Designing a minibinder against the endonuclease VapC

The target is the tRNA(fMet)-specific endonuclease VapC from Candidatus Venteria ishoeyi. Its binding site is largely helical, with a hydrophobic patch bordered by loops and charged side chains. The binder is an 84-residue helical minibinder. All structures here are computed, and every statement about binding comes from a prediction of the interface rather than a measurement.

Target sequence: MKYMLDTNTCIYLMKGKPACVREKMLSLHGQEFFLSSIVISELWFGVFKSQQVDKNILILKCFIEPFTELTYGDAANQVYGNIRAKLQKMGTPIGSLDMLIAAHALAESACLVSNNTKEFSRVEGLVLENWIV

Starting binder sequence: MKKKEEIDKLFEELLKEVEKEGKEVIKEFKNKEVAEEYDEFFQMLVSVQLWLAAQQKDPEKRDRIIERAKELMQELIKKLLKED

Modelled complex:
């Protein structure tokens, strides 16, 4: 299965807390793990707003290295437009960055890993997993 | 796809090898706080990085992931030793 991690899930893995997130990932054998360029951008924002920028630059570069980055491209553009229009008609908006991440995961046919299941469940056809137990 | 048991064995082997190197580096830190910070970072980085490397089908990609992680860790060690 293809897994795409949201920003918070990446933060949990980098901090090692809660342990259940790391334990769940280590239980998944032979799976593919991806990071959206949108998520990577958000992680860099977290680094530059932090109190230990130089240290966190090194940590983030180390963390990203083994993942495959998926570039937000035209397929995701079209999916985003469709999702936004549907959610607007239903009167059930989600956060702007979350909408981009959801569109990207859906366009890549990836399972999105997030603990924000309340908002992401509003996206039709999106496969979700929450690794927070 | 690799079998679960093969991935677990490879992950444990990689972890033991890197932990041996990490224990030697920890001895070089004089400041307990800096040593603890390195150990915490090493555990978090090592477990995720080595797990992802162990799951790679291509041995060359696996080795590149491990090599890159070690290179970045060495740069972090240099910065932390400067603080020590």
């Amino acid at each position: 299965m293809k897994y795409m991690l949201d920003t918070n899930t990446c933060i949990y893995l980098m901090k090692g807390k809660p342990a259940c997130v790391r334990e769940k990932m280590l239980s998944l054998h032979g799976q593919e793990f991806f990071l959206s360029s949108i998520v990577i951008s958000e992680l860099w924002f977290g680094v530059f707003k932090s109190q230990q920028v130089d240290k966190n630059i090194l940590i983030l570069k180390c963390f990203i290295e083994p993942f495959t980055e998926l570039t937000y491209g035209d397929a995701a553009n079209q999916v985003y437009g469709n999702i936004r229009a549907k959610l607007q008609k239903m009167g059930t908006p989600i956060g702007s960055l979350d909408m981009l991440i959801a569109a990207h995961a859906l366009a890549e046919s990836a399972c999105l890993v997030s603990n924000n299941t309340k908002e992401f469940s509003r996206v039709e056809g999106l496969v979700l997993e929450n690794w927070i137990v | 796809m690799k079998k679960k048991e093969e991935i677990d064995k490879l992950f444990e082997e990689l972890l033991k090898e890197v932990e041996k190197e990490g224990k030697e580096v920890i001895k070089e830190f004089k400041n307990k706080e800096v040593a603890e910070e390195y150990d915490e970072f090493f555990q978090m980085l090592v477990s995720v990085q080595l797990w992802l490397a162990a799951q790679q089908k291509d041995p060359e990609k696996r080795d590149r992931i491990i090599e890159r992680a070690k290179e970045l860790m060495q740069e972090l060690i240099k910065k932390l030793l400067k603080e020590d």

At the start, binder helix 1 rests against target L26 and H29. Helix 2 crosses the hydrophobic patch, including target M25, F33, F63 and F67, and helix 3 runs alongside target L58 to P66. Each variant is one mutation in the binder, made on the best design so far and compared with it.

L52M, in helix 2, is predicted to be harmless. Methionine touches the same target residues as leucine: M25, F33, P66 and F67. Both side chains are hydrophobic and similar in volume, which probably makes them interchangeable here. With no gain, leucine stays.

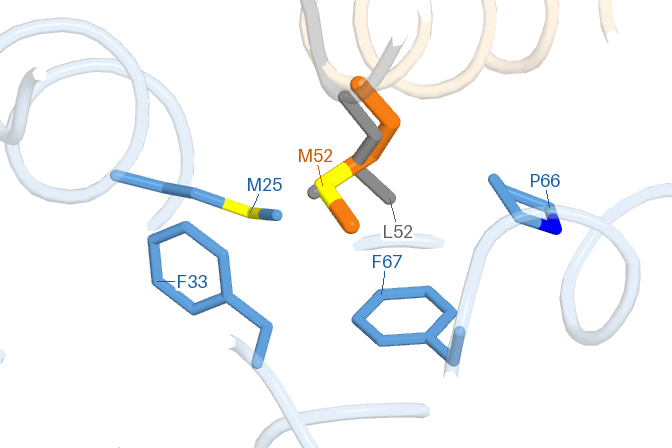
L52M beside target M25, F33, P66 and F67, with the old side chain in gray, the new one in orange and target residues in blue. The close-ups each come from a single predicted structure, whose polar contacts are dashed; the text counts only contacts that most of the models share.

With F42S, also in helix 2, the modelled interface is about as good as before. Neither side chain keeps up a contact with the target, which may be why so large a change matters so little. Binder D8 loses its packing against target H29, and the mutation is not kept.

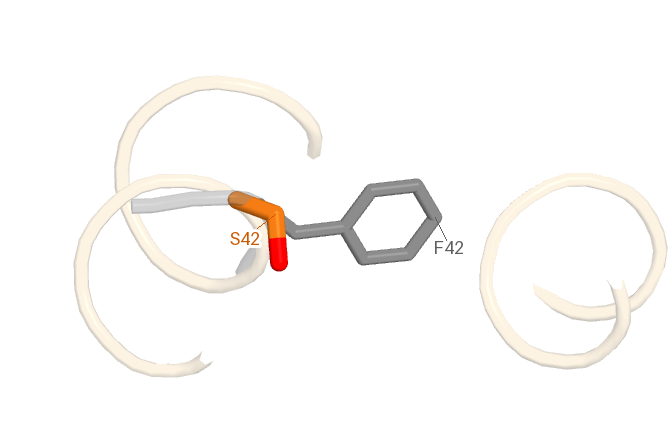
F42S, with no target residue near enough to be drawn.

L52Y is predicted to weaken binding. Leucine sits among target M25, F33, P66 and F67, but the tyrosine variant cannot be placed reliably on the target, so its contacts are unknown. A pocket that accepts leucine and methionine may have no room for a rigid ring with a polar hydroxyl.

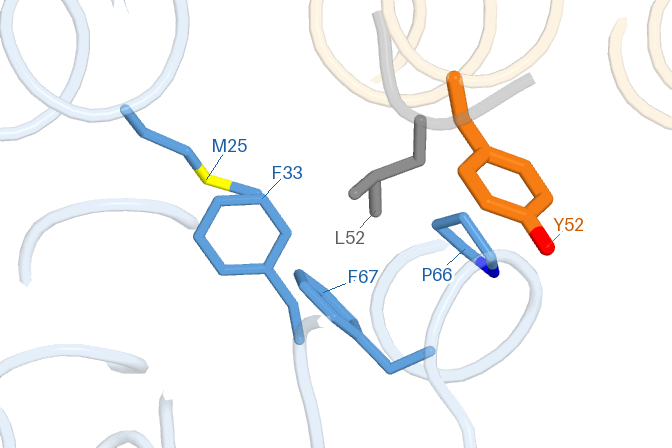
L52Y with target M25, F33, P66 and F67.

K79L, in helix 3, improves the modelled interface greatly and gives the new best design so far. The lysine lay against target L58, whereas leucine lies against target K55. Removing a positive charge near that lysine, and offering a nonpolar surface to its hydrocarbon stem, plausibly helps. Helix 2 also shifts its contacts: binder E40 gains target K15 and a salt bridge to K17, and binder M44 gains target L13, while binder F41 leaves target I59.

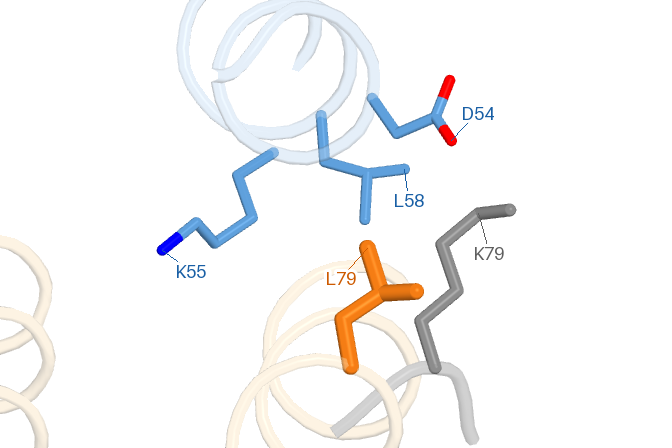
K79L with target D54, K55 and L58.

The modelled interface deteriorates with E83D, near the end of helix 3. Glutamate forms a salt bridge with target K55, while aspartate has no lasting contact. The charge is unchanged, so the likely problem is reach, since aspartate is one carbon shorter. Binder M44 also loses target I59 and C62. Glutamate stays.

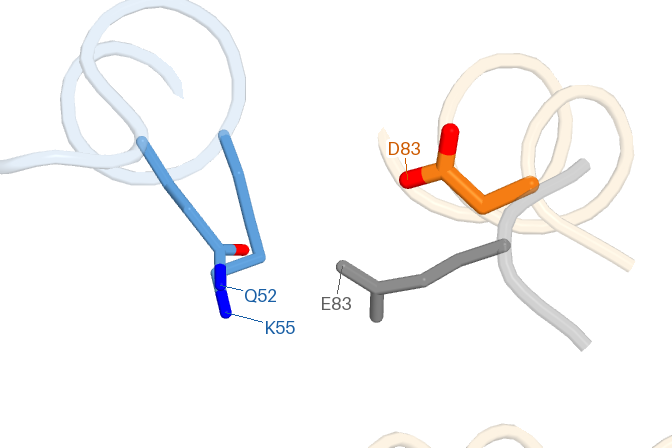
E83D with target Q52 and K55.

S47A, in the middle of helix 2, is predicted to be harmful. Serine touches target R22 and L26, and alanine keeps only R22. The mutation removes a hydroxyl that hydrogen-bonded to R22 in the starting design, so a small polar group may suit this spot. Binder E40 also loses its contacts with target K15 and K17.

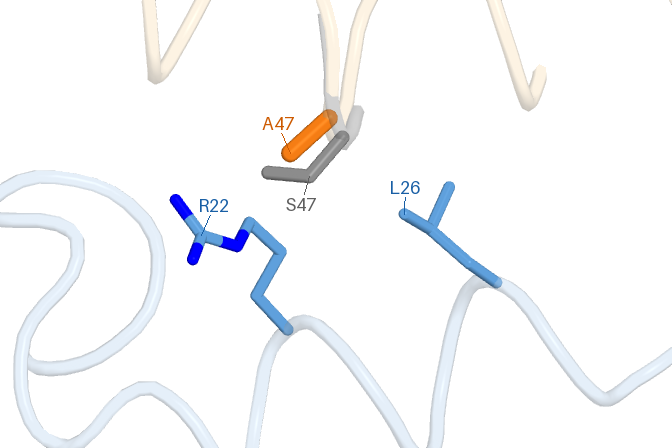
S47A with target R22 and L26.

E75L is predicted to weaken binding severely. Both side chains lie against target L58, so pairing leucine with leucine adds no new partner for helix 3. Farther away, binder M44, S47 and W51 lose target L13, L26 and L28, respectively. The local contacts do not explain a loss this large.

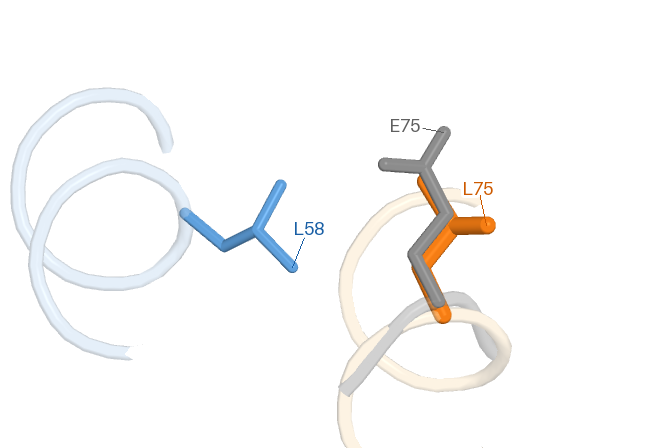
E75L with target L58.

V48P causes a large deterioration in the modelled interface. Valine reaches into the hydrophobic patch at target L13, F63 and F67, while proline touches only R22. Proline also lacks the backbone NH needed for helical hydrogen bonding, so it probably distorts helix 2. Consistent with that, binder M44, a turn away, loses target L13 and M14.

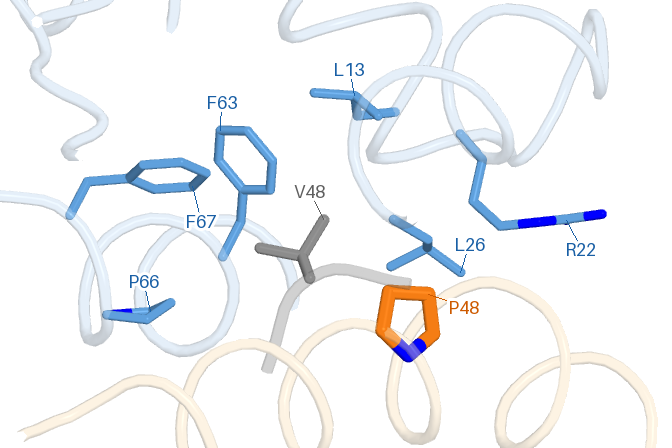
V48P with target L13, R22, F63 and F67 among the surrounding residues.

E40W, earlier in helix 2, is predicted to be very harmful. Glutamate touches target K15 and forms a salt bridge with K17; tryptophan retains only the K15 contact. Binder M44 is drawn away from target L13, M14 and I59. The bulky ring may be a poor fit for this polar edge, disturbing the packing next to it.

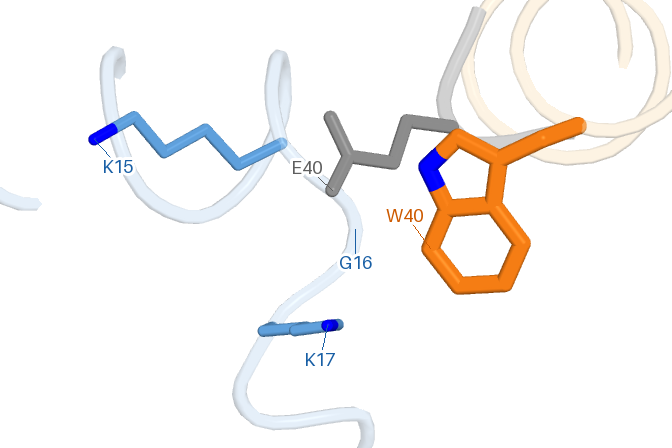
E40W with target K15, G16 and K17.

Predicted binding is much weaker with S47V. Serine's contacts with target R22 and L26 disappear, and valine forms no stable replacement. R22 instead hydrogen-bonds to the backbone of binder Q43, and binder E40 loses target K15 and K17. Valine lacks the hydroxyl, as alanine does, and its added branching may crowd the arginine.

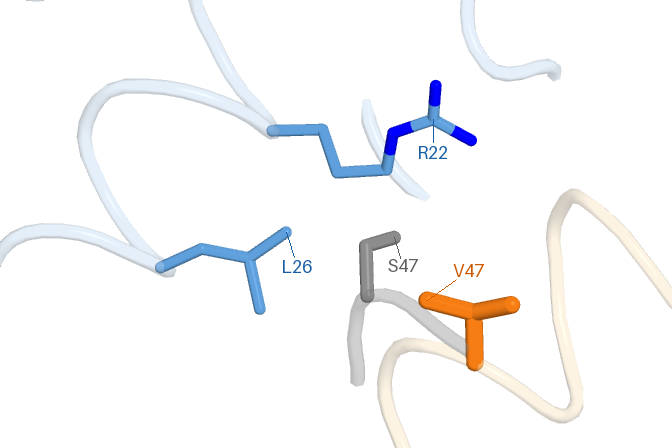
S47V with target R22 and L26.

L72F, in helix 3, is predicted to strengthen binding, and this variant becomes the best design so far. Leucine touches only target C62, whereas phenylalanine spans L58, K61 and C62. Binder R68 also regains a salt bridge with target E65. The broader ring may cover this face of the target helix better, though the gain could also come from the salt bridge.

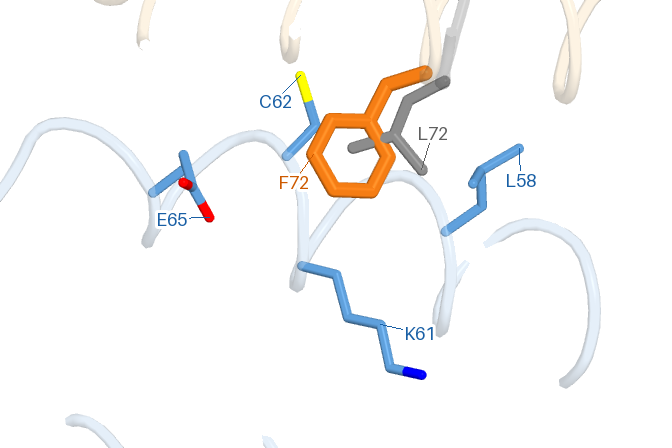
L72F with target L58, K61, C62 and E65.

With S47I, the modelled interface deteriorates sharply. Serine touches target L26 in the current design, and isoleucine touches R22 instead. Binder F11 loses target L26, binder F41 loses target C62, and the salt bridge from binder E40 to target K17 breaks. As with valine, R22 bonds to the backbone of binder Q43, again suggesting that a branched, nonpolar side chain forces a less favorable arrangement.

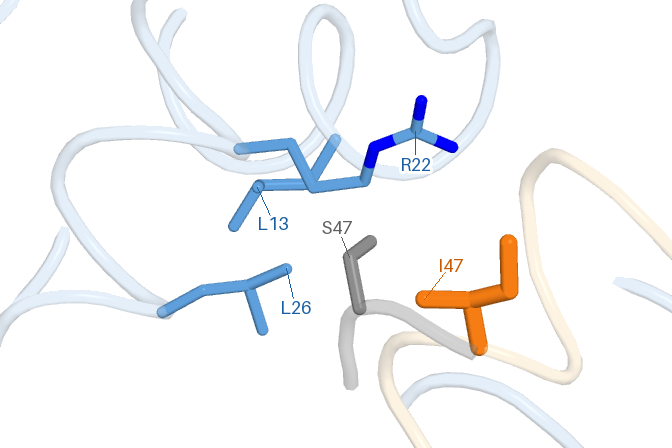
S47I with target L13, R22 and L26.

Q49S, in helix 2, is predicted to be helpful and joins K79L and L72F in the best design so far. Glutamine hydrogen-bonds to the backbone of target C62 and F63 and rests against C62 and P66, while serine only grazes those last two. Meanwhile binder S47 gains a hydrogen bond to target R22, and binder F41 regains target I59, although the bridge to target K17 is lost. The smaller side chain may let the helix settle differently, since its own contacts do not account for the gain.

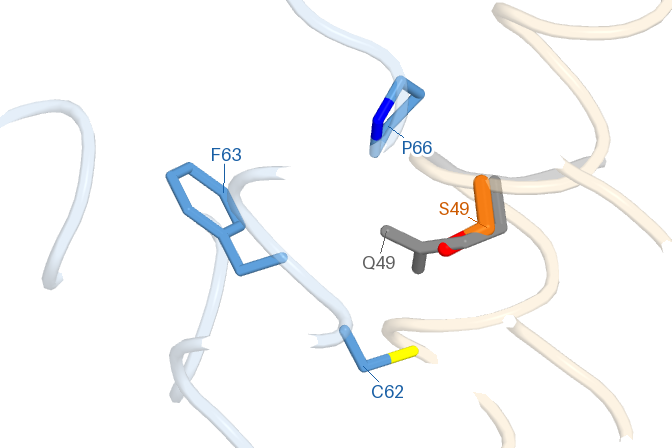
Q49S with target C62, F63 and P66.

Q56E, in the loop after helix 2, makes little difference to predicted binding. Glutamine only brushes target P66, and glutamate has no consistent partner, so the new charge seems to have little to act on. Binder E40 regains target K17 while binder S47 loses its hydrogen bond to target R22. The mutation is not carried forward.

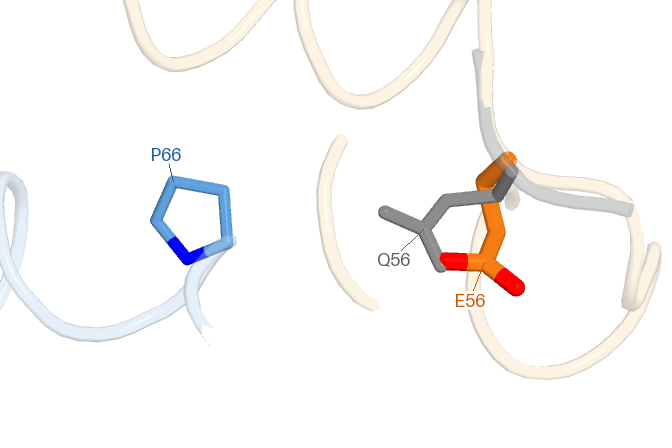
Q56E with target P66.

E40Q is predicted to be neutral and is not kept. Glutamine preserves the contact with target K15, though not the backbone hydrogen bond to R22. The salt bridge to target K17 is already absent from this design, so the charge may have little left to contribute. Set beside tryptophan, this suggests that modest size and polarity matter more here than charge.

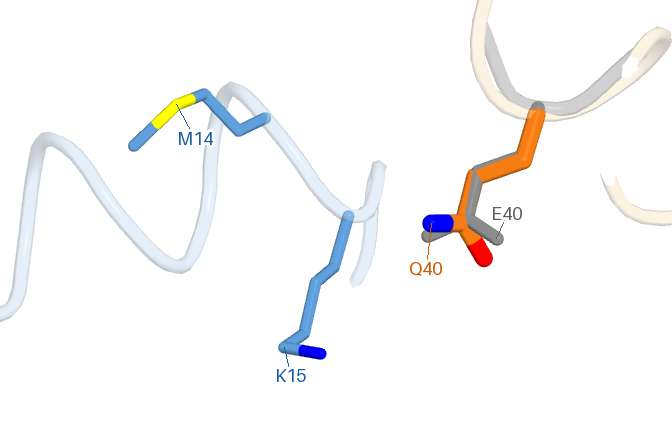
E40Q with target M14 and K15.

The modelled interface holds roughly steady with F72S. Phenylalanine touches target K61 and C62, and serine only C62, but binder E40, Q43 and V48 gain contacts with target K17, R22 and L13, respectively. These may compensate. Although phenylalanine outperformed leucine earlier, the ring is evidently dispensable in the design carrying Q49S. It stays because serine brings no gain.

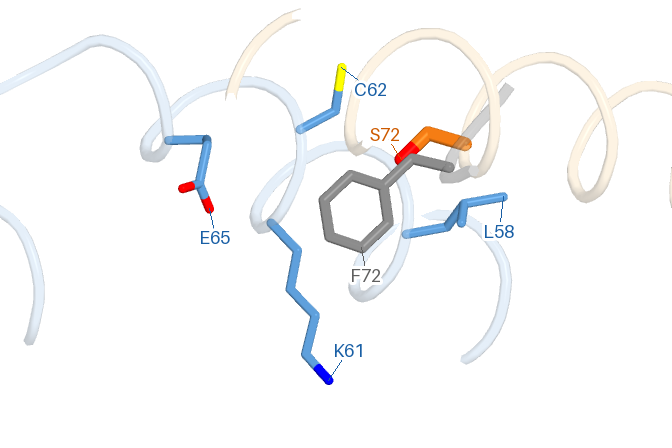
F72S with target L58, K61, C62 and E65.

K61M, in helix 3 of the binder, is predicted to be harmless. The lysine hydrogen-bonds to target T68, and methionine, which cannot donate that bond, has no regular contact. A bond at the rim of the site probably contributes little because water competes for it. Lysine is retained.

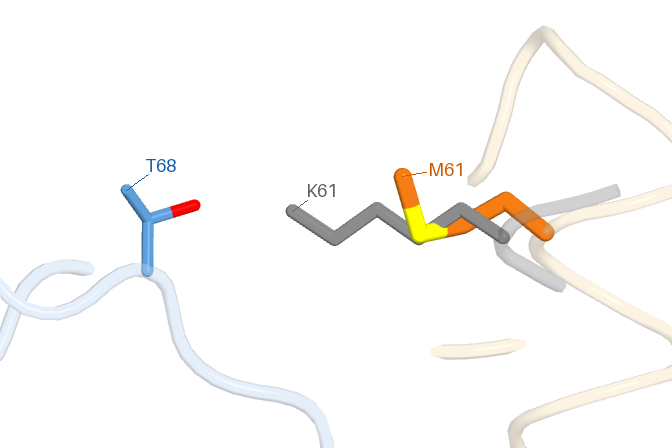
Binder K61M with target T68.

F41I, in helix 2, is predicted to weaken binding greatly. Phenylalanine spans target I59 and C62, while isoleucine reaches only I59. Binder M44 loses both of those target residues, and binder E40 loses target K15. The shorter, branched side chain apparently cannot support the same packing, so hydrophobicity alone seems insufficient here.

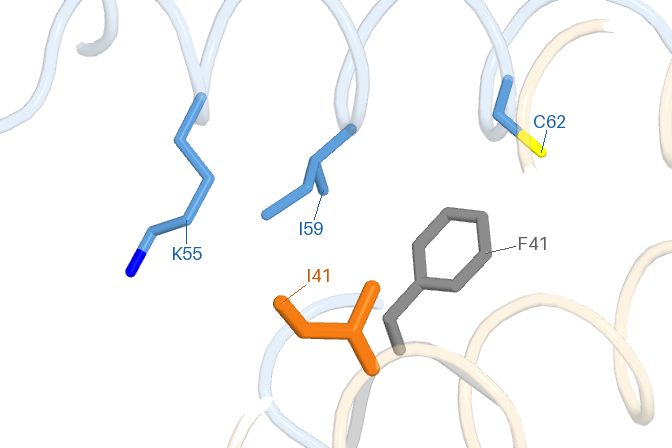
F41I with target K55, I59 and C62.

The best design overall carries K79L, L72F and Q49S. Its interface is modelled with confidence, and it is predicted to bind much more strongly than the starting design.

Final binder sequence: MKKKEEIDKLFEELLKEVEKEGKEVIKEFKNKEVAEEYDEFFQMLVSVSLWLAAQQKDPEKRDRIIERAKEFMQELIKLLLKED

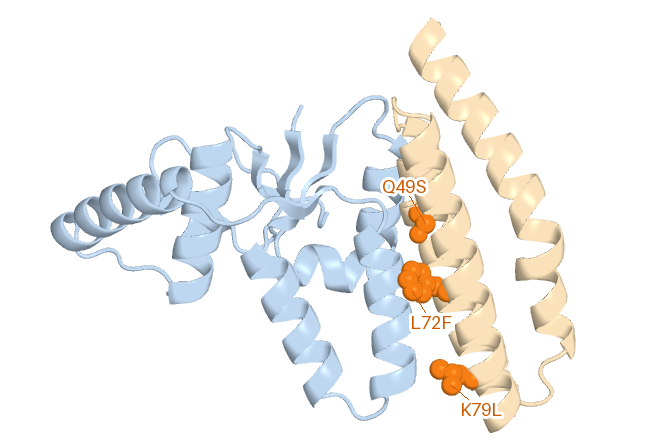
The whole final complex, with the target in pale blue, the binder in pale orange and the side chains that differ from the start as orange spheres.

The predictions favor a binder whose helix 2 fits closely into the target's hydrophobic patch. That means an aromatic F41 against target I59 and C62, V48 against target F63 and F67, and leucine or methionine at 52 against target F33, P66 and F67. Small serines are favored at 47, beside target R22, and at 49, while position 40 accepts glutamate or glutamine. Binder M44 also lies in the patch, and W51 and Q55 hydrogen-bond to the target backbone between M25 and G30, but these were not varied.

Along helix 3, the predictions favor leucine at 79 against target K55 and L58, a glutamate at 83 long enough to reach K55, and glutamate over leucine at 75. Phenylalanine is preferred to leucine at 72, though serine does about as well in the final design. Binder positions 42, 56 and 61 tolerate the changes tried. The choices to avoid, by these predictions, are proline at 48, nonpolar side chains at 47, isoleucine at 41, and large rings at 40 or 52.